# Fitting a nanobody to a DUF3168 domain-containing protein

The target is a DUF3168 domain-containing protein: MTPAMYMRLKDLFMAEGLTAGFKVQWRIWRDTGKDADQFIVFRPSGGNNIEYDRGGDWYVMVDVVSSKSNPDAADSAVNAIVEYISEQSGADDCVGALSLVGNVPAPISTEEGRLVTRLLVSCTYGE

The starting binder is a nanobody (VHH): QWQLVESGGGLVQAGGSLRLSCTASGFIVSKNFMGWYRQTAGNEREWVALITSSGTTLYADSVKGRFTISRDNAKNTVYLQMNSLKPEDTAVYYCTALVKIGPRRRERYWGQGTPVTVSS

A model of the two together, with the target as the first chain:
Amino acid sequence: MTPAMYMRLKDLFMAEGLTAGFKVQWRIWRDTGKDADQFIVFRPSGGNNIEYDRGGDWYVMVDVVSSKSNPDAADSAVNAIVEYISEQSGADDCVGALSLVGNVPAPISTEEGRLVTRLLVSCTYGE
Amino acid sequence: QWQLVESGGGLVQAGGSLRLSCTASGFIVSKNFMGWYRQTAGNEREWVALITSSGTTLYADSVKGRFTISRDNAKNTVYLQMNSLKPEDTAVYYCTALVKIGPRRRERYWGQGTPVTVSS
């Protein structure tokens, strides 16, 4: 079976070094409870076309979750991911063309005391 | 033709420093993602550091605080300053670039590698 788009985007970002220093998770954020840990979580967020090989848009939610001990360090990863999507991405056989949906939101606080920046990434696969 | 030429590798004692250089031909380093990987015998290439076109830097956990990636745009050159070197840092270091070659097309280029040996 062809992997889901959020897993393909995860693999691409890991290979490009964009997740460096973060624990990579998918579907559900699972807080380790360690103050120094920080996370990038890849989640499906739907799509406009259910037939992958005929083209379409898939949406992937990418949550960048800060550490408690050094929350500002997550900003570099957010900036690098946004820059990758806007400037360096091209048509890719696995994920297609990437675009950021909307603006980069301000971080929000979690109950655990971490900051989360939520990026919505459109993966446009097709001709 | 696009090329990356690395230099600055060598033998160094643990705790010492080296500065690797990577000079690009055919494209502008400040307009592309530039980075360093390393490879030890019997292992896959390991990502080390990245500098984006805007100048944002990222590092692997194993080198953070000890290594610094930077660039000199006038020389079209990227550097990796390696401080507090450990025997575990012994590897062949590769410069890499993700270069925009068309409106929606990128290619990845690699240097030939520069060996670094850190003796204990």
């Amino acid at each position: 079976m062809t992997p889901a788009m959020y897993m393909r985007l995860k693999d691409l970002f890991m290979a490009e070094g964009l997740t460096a220093g973060f624990k990579v998770q998918w579907r559900i954020w699972r807080d380790t409870g360690k103050d120094a840990d920080q996370f990038i979580v890849f989640r499906p967020s739907g799509g406009n076309n259910i037939e992958y090989d005929r083209g379409g848009d898939w949406y992937v939610m990418v949550d960048v979750v800060s550490s408690k001990s050094n929350p500002d360090a997550a900003d570099s990863a957010v900036n690098a991911i946004v820059e990758y999507i806007s400037e360096q991405s091209g048509a890719d056989d696995c994920v297609g063309a990437l675009s950021l949906v909307g603006n980069v939101p301000a971080p929000i606080s979690t109950e655990e005391g971490r900051l989360v920046t939520r990026l919505l990434v459109s993966c446009t696969y097709g001709e | 033709q696009w090329q990356l030429v690395e230099s600055g590798g060598g033998l160094v004692q643990a705790g010492g420093s080296l500065r690797l250089s990577c000079t690009a031909s055919g494209f502008i380093v400040s307009k592309n993602f530039m980075g360093w990987y390393r490879q030890t015998a019997g292992n896959e290439r390991e990502w080390v550091a990245l500098i984006t076109s805007s100048g944002t830097t990222l590092y692997a956990d194993s080198v953070k605080g000890r290594f610094t990636i930077s660039r000199d745009n006038a020389k079209n050159t990227v550097y990796l300053q390696m401080n507090s070197l450990k025997p575990e840092d012994t590897a062949v270091y590769y410069c890499t670039a993700l270069v925009k070659i068309g409106p929606r097309r990128r290619e990845r280029y690699w240097g030939q590698g520069t060996p670094v040996t850190v003796s204990s």

The site spans two stretches of the target. One runs from helical A15 and E16 into the G17–A20 loop. The other is a helix bearing S76, N79, A80, E83, Y84 and E87, followed by a loop at Q88 and S89. Acidic side chains thus lie beside small and nonpolar ones.

Both chains are numbered sequentially, without an antibody numbering scheme. Every structure and outcome here is predicted by a model, and no binding has been measured. Each round is compared with the reference, the best design so far, initially the starting nanobody.

## Round 1: M34I

Binder M34, in CDR1, has no steady contact with the target. What does M34I do?

It is computed to be unfavorable, and the model cannot place the nanobody with confidence. Contacts do not explain this, though a branched side chain might disturb the packing beneath CDR1.

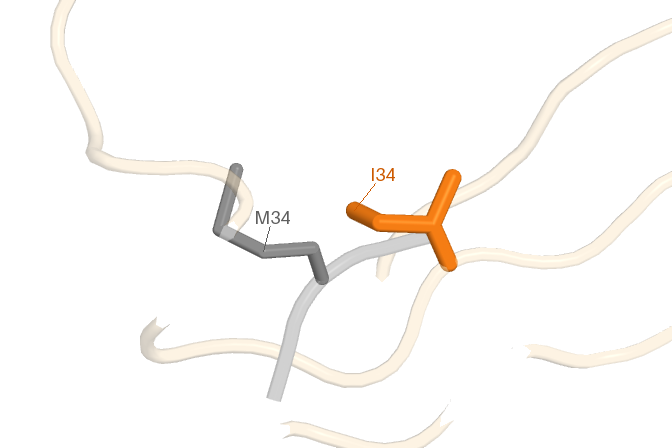
M34I, with no target residue near enough to draw; close-ups show old side chains in gray, new ones in orange and target residues in blue. The close-ups each come from a single predicted structure, whose polar contacts are dashed; the description keeps to bonds found in a majority of the models.

## Round 2: T52K+R108Y

Binder T52 rests on target A80 and hydrogen-bonds to E83, while binder R108 forms a salt bridge with target E16. How does T52K+R108Y fare?

The pair is computed to be unfavorable, with no reliable binding mode. Lysine may crowd the helix, and tyrosine cannot keep the salt bridge, but neither substitution can be blamed alone.

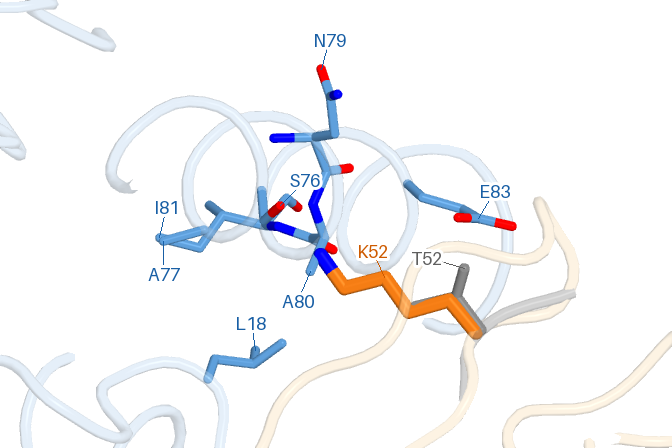
T52K, laid onto the reference pose, with target residues including N79, A80 and E83.

## Round 3: R104L

In CDR3, R104 shares a backbone-to-backbone hydrogen bond with target A91. Does changing its side chain through R104L matter?

The computed effect is unfavorable, and the pose becomes uncertain. Leucine has the same backbone groups, so the cause may be a bulky nonpolar side chain altering how the loop sits.

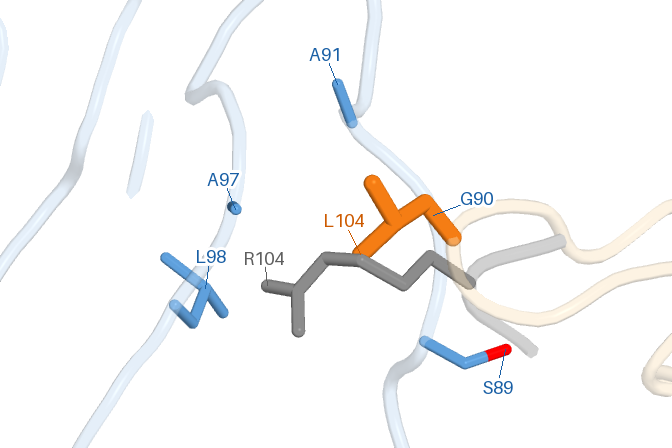
R104L beside target S89, G90, A91, A97 and L98.

## Round 4: S54K

S54, in CDR2, hydrogen-bonds to target E83 through both backbone and hydroxyl. What follows from S54K?

The substitution is computed to be about neutral, so the reference stays. K54 keeps the backbone bond, lies against target E83 and forms a salt bridge with E87, while the backbone of binder K31 gains a bond to target Q88. These gains may just offset the lost hydroxyl.

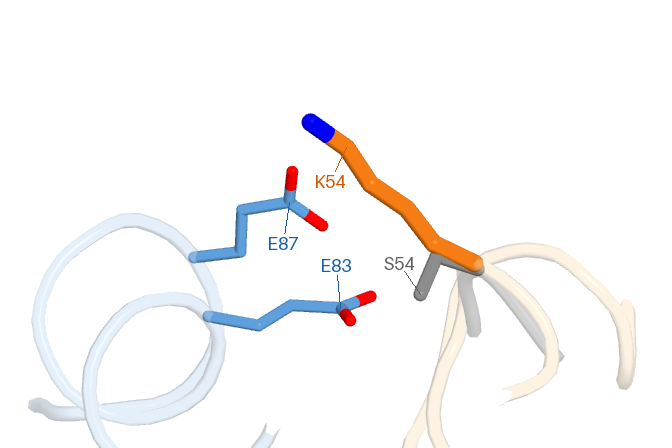
S54K with target E83 and E87.

## Round 5: S54Q

What if the same serine, doubly bonded to target E83, gives way to an uncharged amide in S54Q?

This is computed to be unfavorable, and no dependable pose emerges. Glutamine is plausibly too long to reproduce the hydroxyl's bond, and it has no charge to offer in exchange.

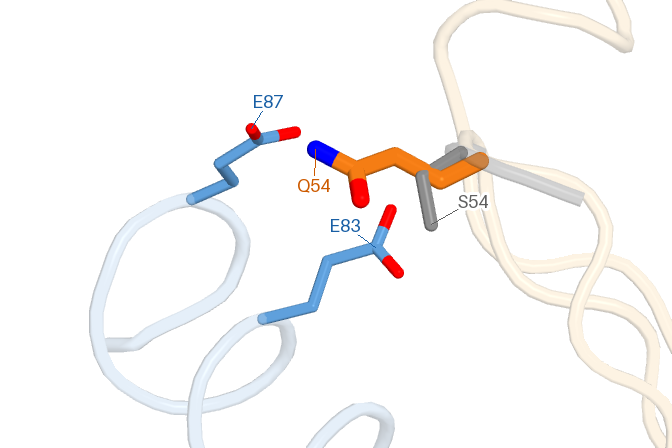
S54Q with target E83 and E87.

## Round 6: R104F

Back at binder R104 and its backbone bond to target A91, how does an aromatic ring do in R104F?

Phenylalanine is computed to be unfavorable and leaves the complex poorly defined. Together with leucine, it suggests that nonpolar bulk does not suit this position.

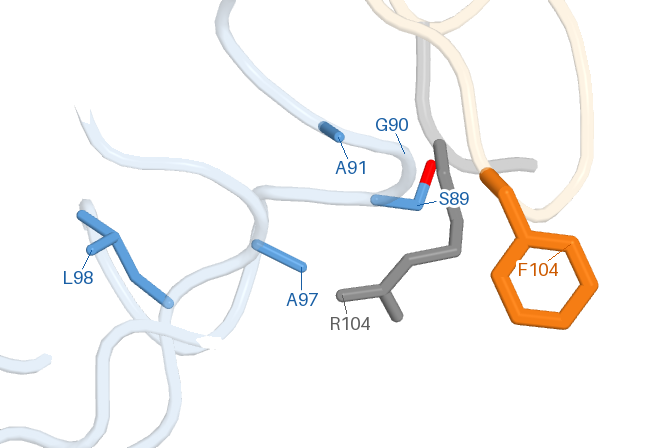
R104F beside target S89, G90, A91, A97 and L98.

## Round 7: S53P+R106A

Binder S53 hydrogen-bonds to target E83 and E87. Binder R106 bonds to the backbone of target E87 and Q88 and lies along Q88–G90. What comes of S53P+R106A?

The combination is computed to be favorable and becomes the reference. P53 rests against target E83, A106 has no steady contact, and binder L50 now touches target G17. Hydrogen bonds are lost, so the contacts do not readily explain the gain. Proline may steady CDR2, or alanine may let CDR3 settle, but their contributions are not separated here.

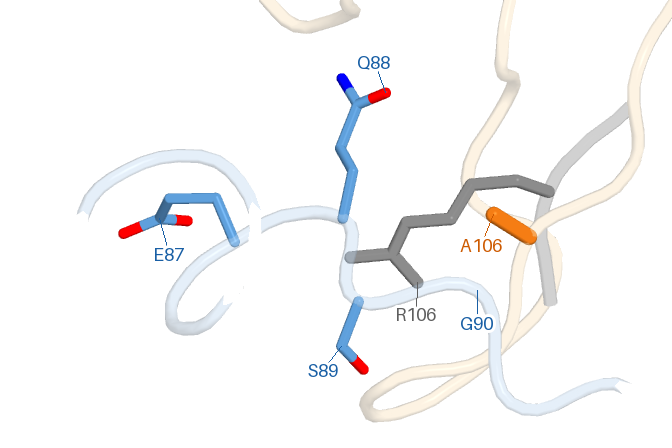
R106A with target E87, Q88, S89 and G90.

## Round 8: T56I

In the new reference, binder T56 hydrogen-bonds to target N79. Which way does T56I move the design?

The substitution is computed to be favorable and is carried forward. I56 packs against target N79 and A80. Isoleucine keeps threonine's branched shape and adds nonpolar surface, and covering this part of the helix seems worth more than the hydrogen bond.

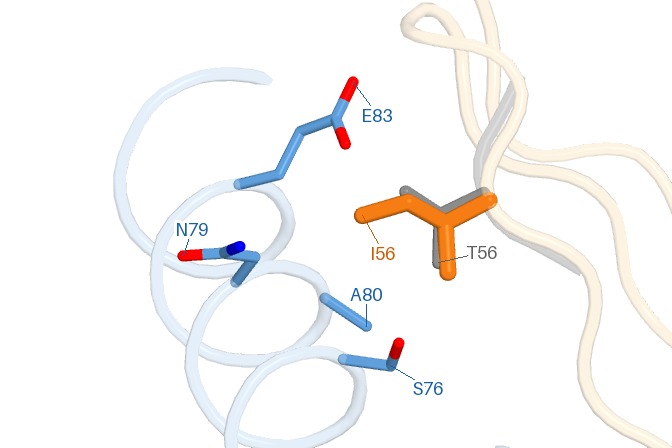
T56I with target S76, N79, A80 and E83.

## Round 9: P53S+S54R

Binder P53 leans on target E83, and binder S54 still bonds to that glutamate through backbone and hydroxyl. What does P53S+S54R bring?

Together they are computed to be unfavorable. S53 regains its bonds to target E83 and E87, while R54 keeps the backbone bond and lies against E83 without a side-chain bond. The restored bonds do not make this pair an improvement, though the round cannot apportion the loss.

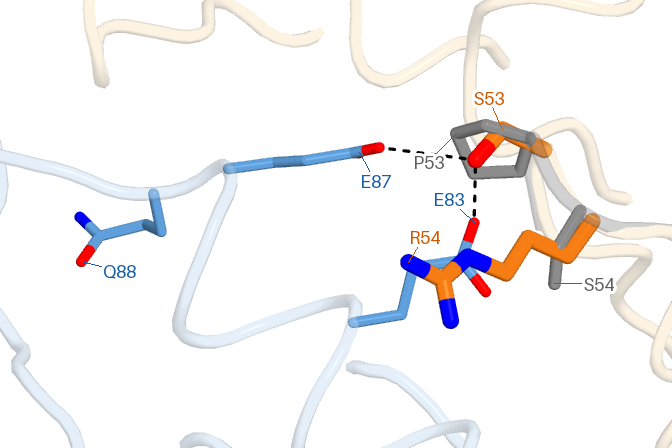
P53S+S54R with target E83, E87 and Q88.

## Round 10: S54R

And S54R alone, replacing the serine bonded to target E83 while binder P53 stays?

It too is computed to be unfavorable. R54 again trades the hydroxyl's bond for packing against E83. Unlike lysine in the starting background, it forms no salt bridge with target E87, which may leave the loss uncompensated. A positive charge near acidic residues is no guarantee of a gain.

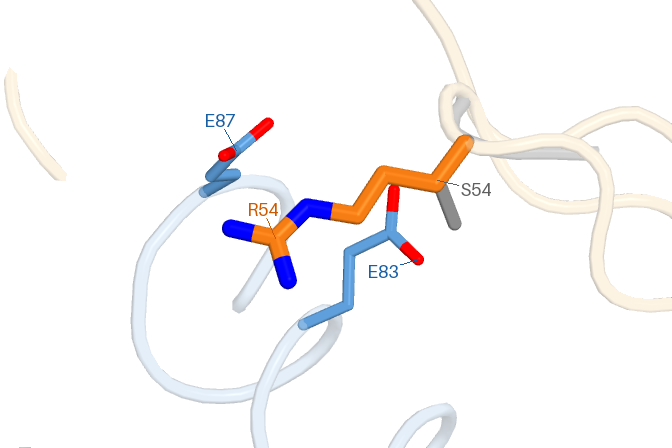
S54R with target E83 and E87.

## Round 11: F33A+L58R

Binder F33 packs against target E83 and Y84, whereas binder L58 only grazes target G17, L18, A20 and A80. What is the effect of F33A+L58R?

It is computed to be strongly unfavorable, and the model finds no convincing placement. Removing the ring could leave a gap, and arginine could force a charge into a largely nonpolar patch. Either or both may be responsible.

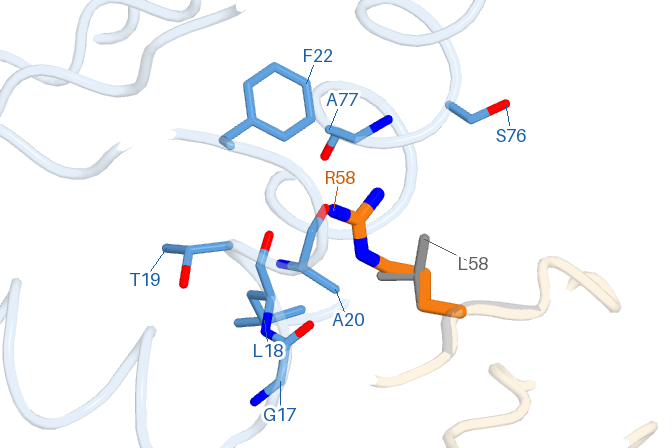
L58R, laid onto the reference pose, with target residues including G17, L18, A20 and A77.

## Round 12: L50P

L50, at the start of CDR2, touches target G17. What happens with L50P?

Proline is computed to be strongly favorable and joins the reference. The pose shifts, and P50 meets target G17 and A20. Binder W47 replaces binder Y37 in bonding to the backbone of target A15, while binder I56 and L58 gain packing on target S76 and L18, respectively. W47 leaves target A20, and binder P53 leaves target E83.

The compact ring probably lets the nanobody settle more snugly against the target loop, spreading the benefit across the interface.

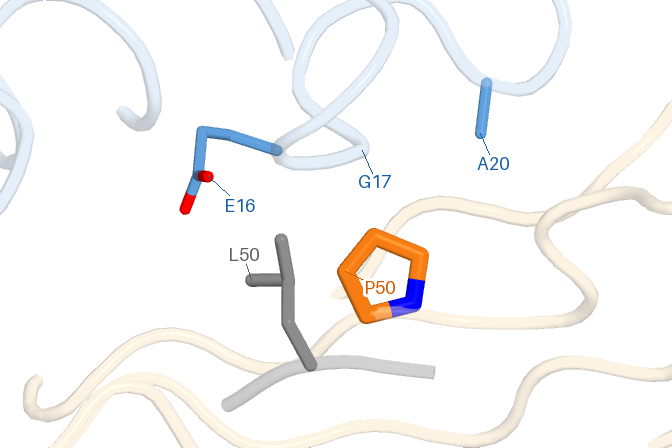
L50P with target E16, G17 and A20.

## Round 13: P50E

With binder P50 seated on target G17 and A20, how does P50E compare?

The computed result is strongly unfavorable, with no trustworthy pose. Glutamate likely fits poorly against these small residues, and its charge may be repelled by nearby target E16.

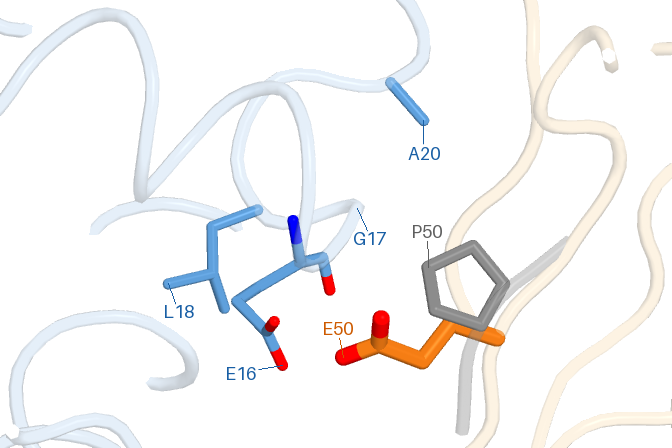
P50E, laid onto the reference pose, with target E16, G17, L18 and A20.

## Round 14: F33I

Binder F33 now covers target E83, Y84 and E87. What does F33I, an exchange of nonpolar side chains, do?

It is computed to be strongly unfavorable. I33 retains only the contact with target Y84. This single substitution suggests that the broad ring matters beyond its hydrophobicity, consistent with the earlier pair containing F33A.

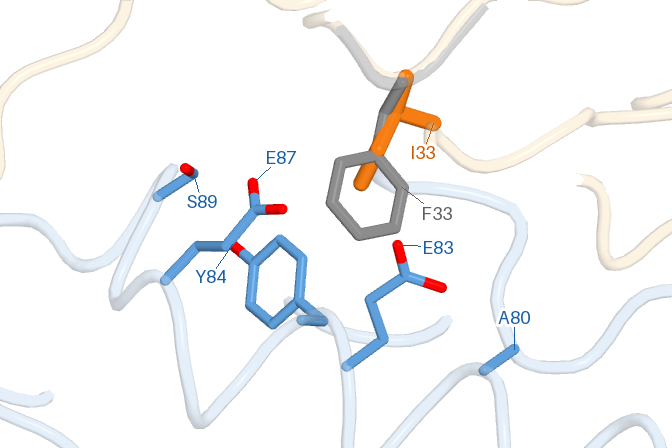
F33I with target A80, E83, Y84, E87 and S89.

## Round 15: R104G

In the current reference, binder R104 hydrogen-bonds to target Q88. What if R104G removes the side chain?

The change is computed to be roughly neutral, and R104 stays. G104 merely brushes target G90 and A91. Arginine appears dispensable here, so leucine and phenylalanine may have suffered from their nonpolar bulk, although they were tried in a different background.

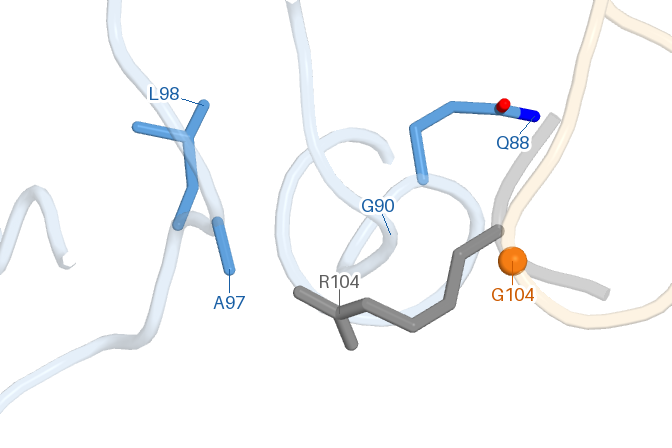
R104G with target Q88, G90, A97 and L98.

## What this target wants from a binder

The best design comes from round 12 and carries L50P+S53P+T56I+R106A: QWQLVESGGGLVQAGGSLRLSCTASGFIVSKNFMGWYRQTAGNEREWVAPITPSGITLYADSVKGRFTISRDNAKNTVYLQMNSLKPEDTAVYYCTALVKIGPRRAERYWGQGTPVTVSS

It is computed to be far more favorable than the start, with a confidently predicted interface.

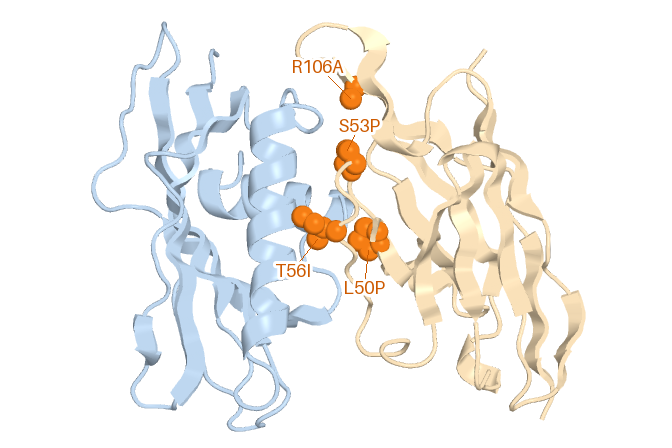
The final complex, with the target pale blue, the binder pale orange and side chains that differ from the start as orange spheres.

The predictions favor an aromatic ring at binder position 33, spanning target E83, Y84 and E87, and a compact proline at 50 against target G17 and A20. They favor keeping the small hydroxyl side chains of binder T52 and S54, both bonded to target E83. Nonpolar binder I56 and L58 cover the target's S76–A80 stretch and L18. Around this core, binder W47 bonds to the backbone of target A15, and binder K100 and R108 pair with target E87 and E16, respectively.

Support for binder T52, L58 and R108 rests on contacts and paired substitutions, and P53 and A106 are likewise favored as a pair. The predictions argue against glutamate at binder position 50, isoleucine at 33 or 34, glutamine or arginine at 54, and nonpolar bulk at 104. Despite the site's acidic residues, they favor close fit over added positive charge.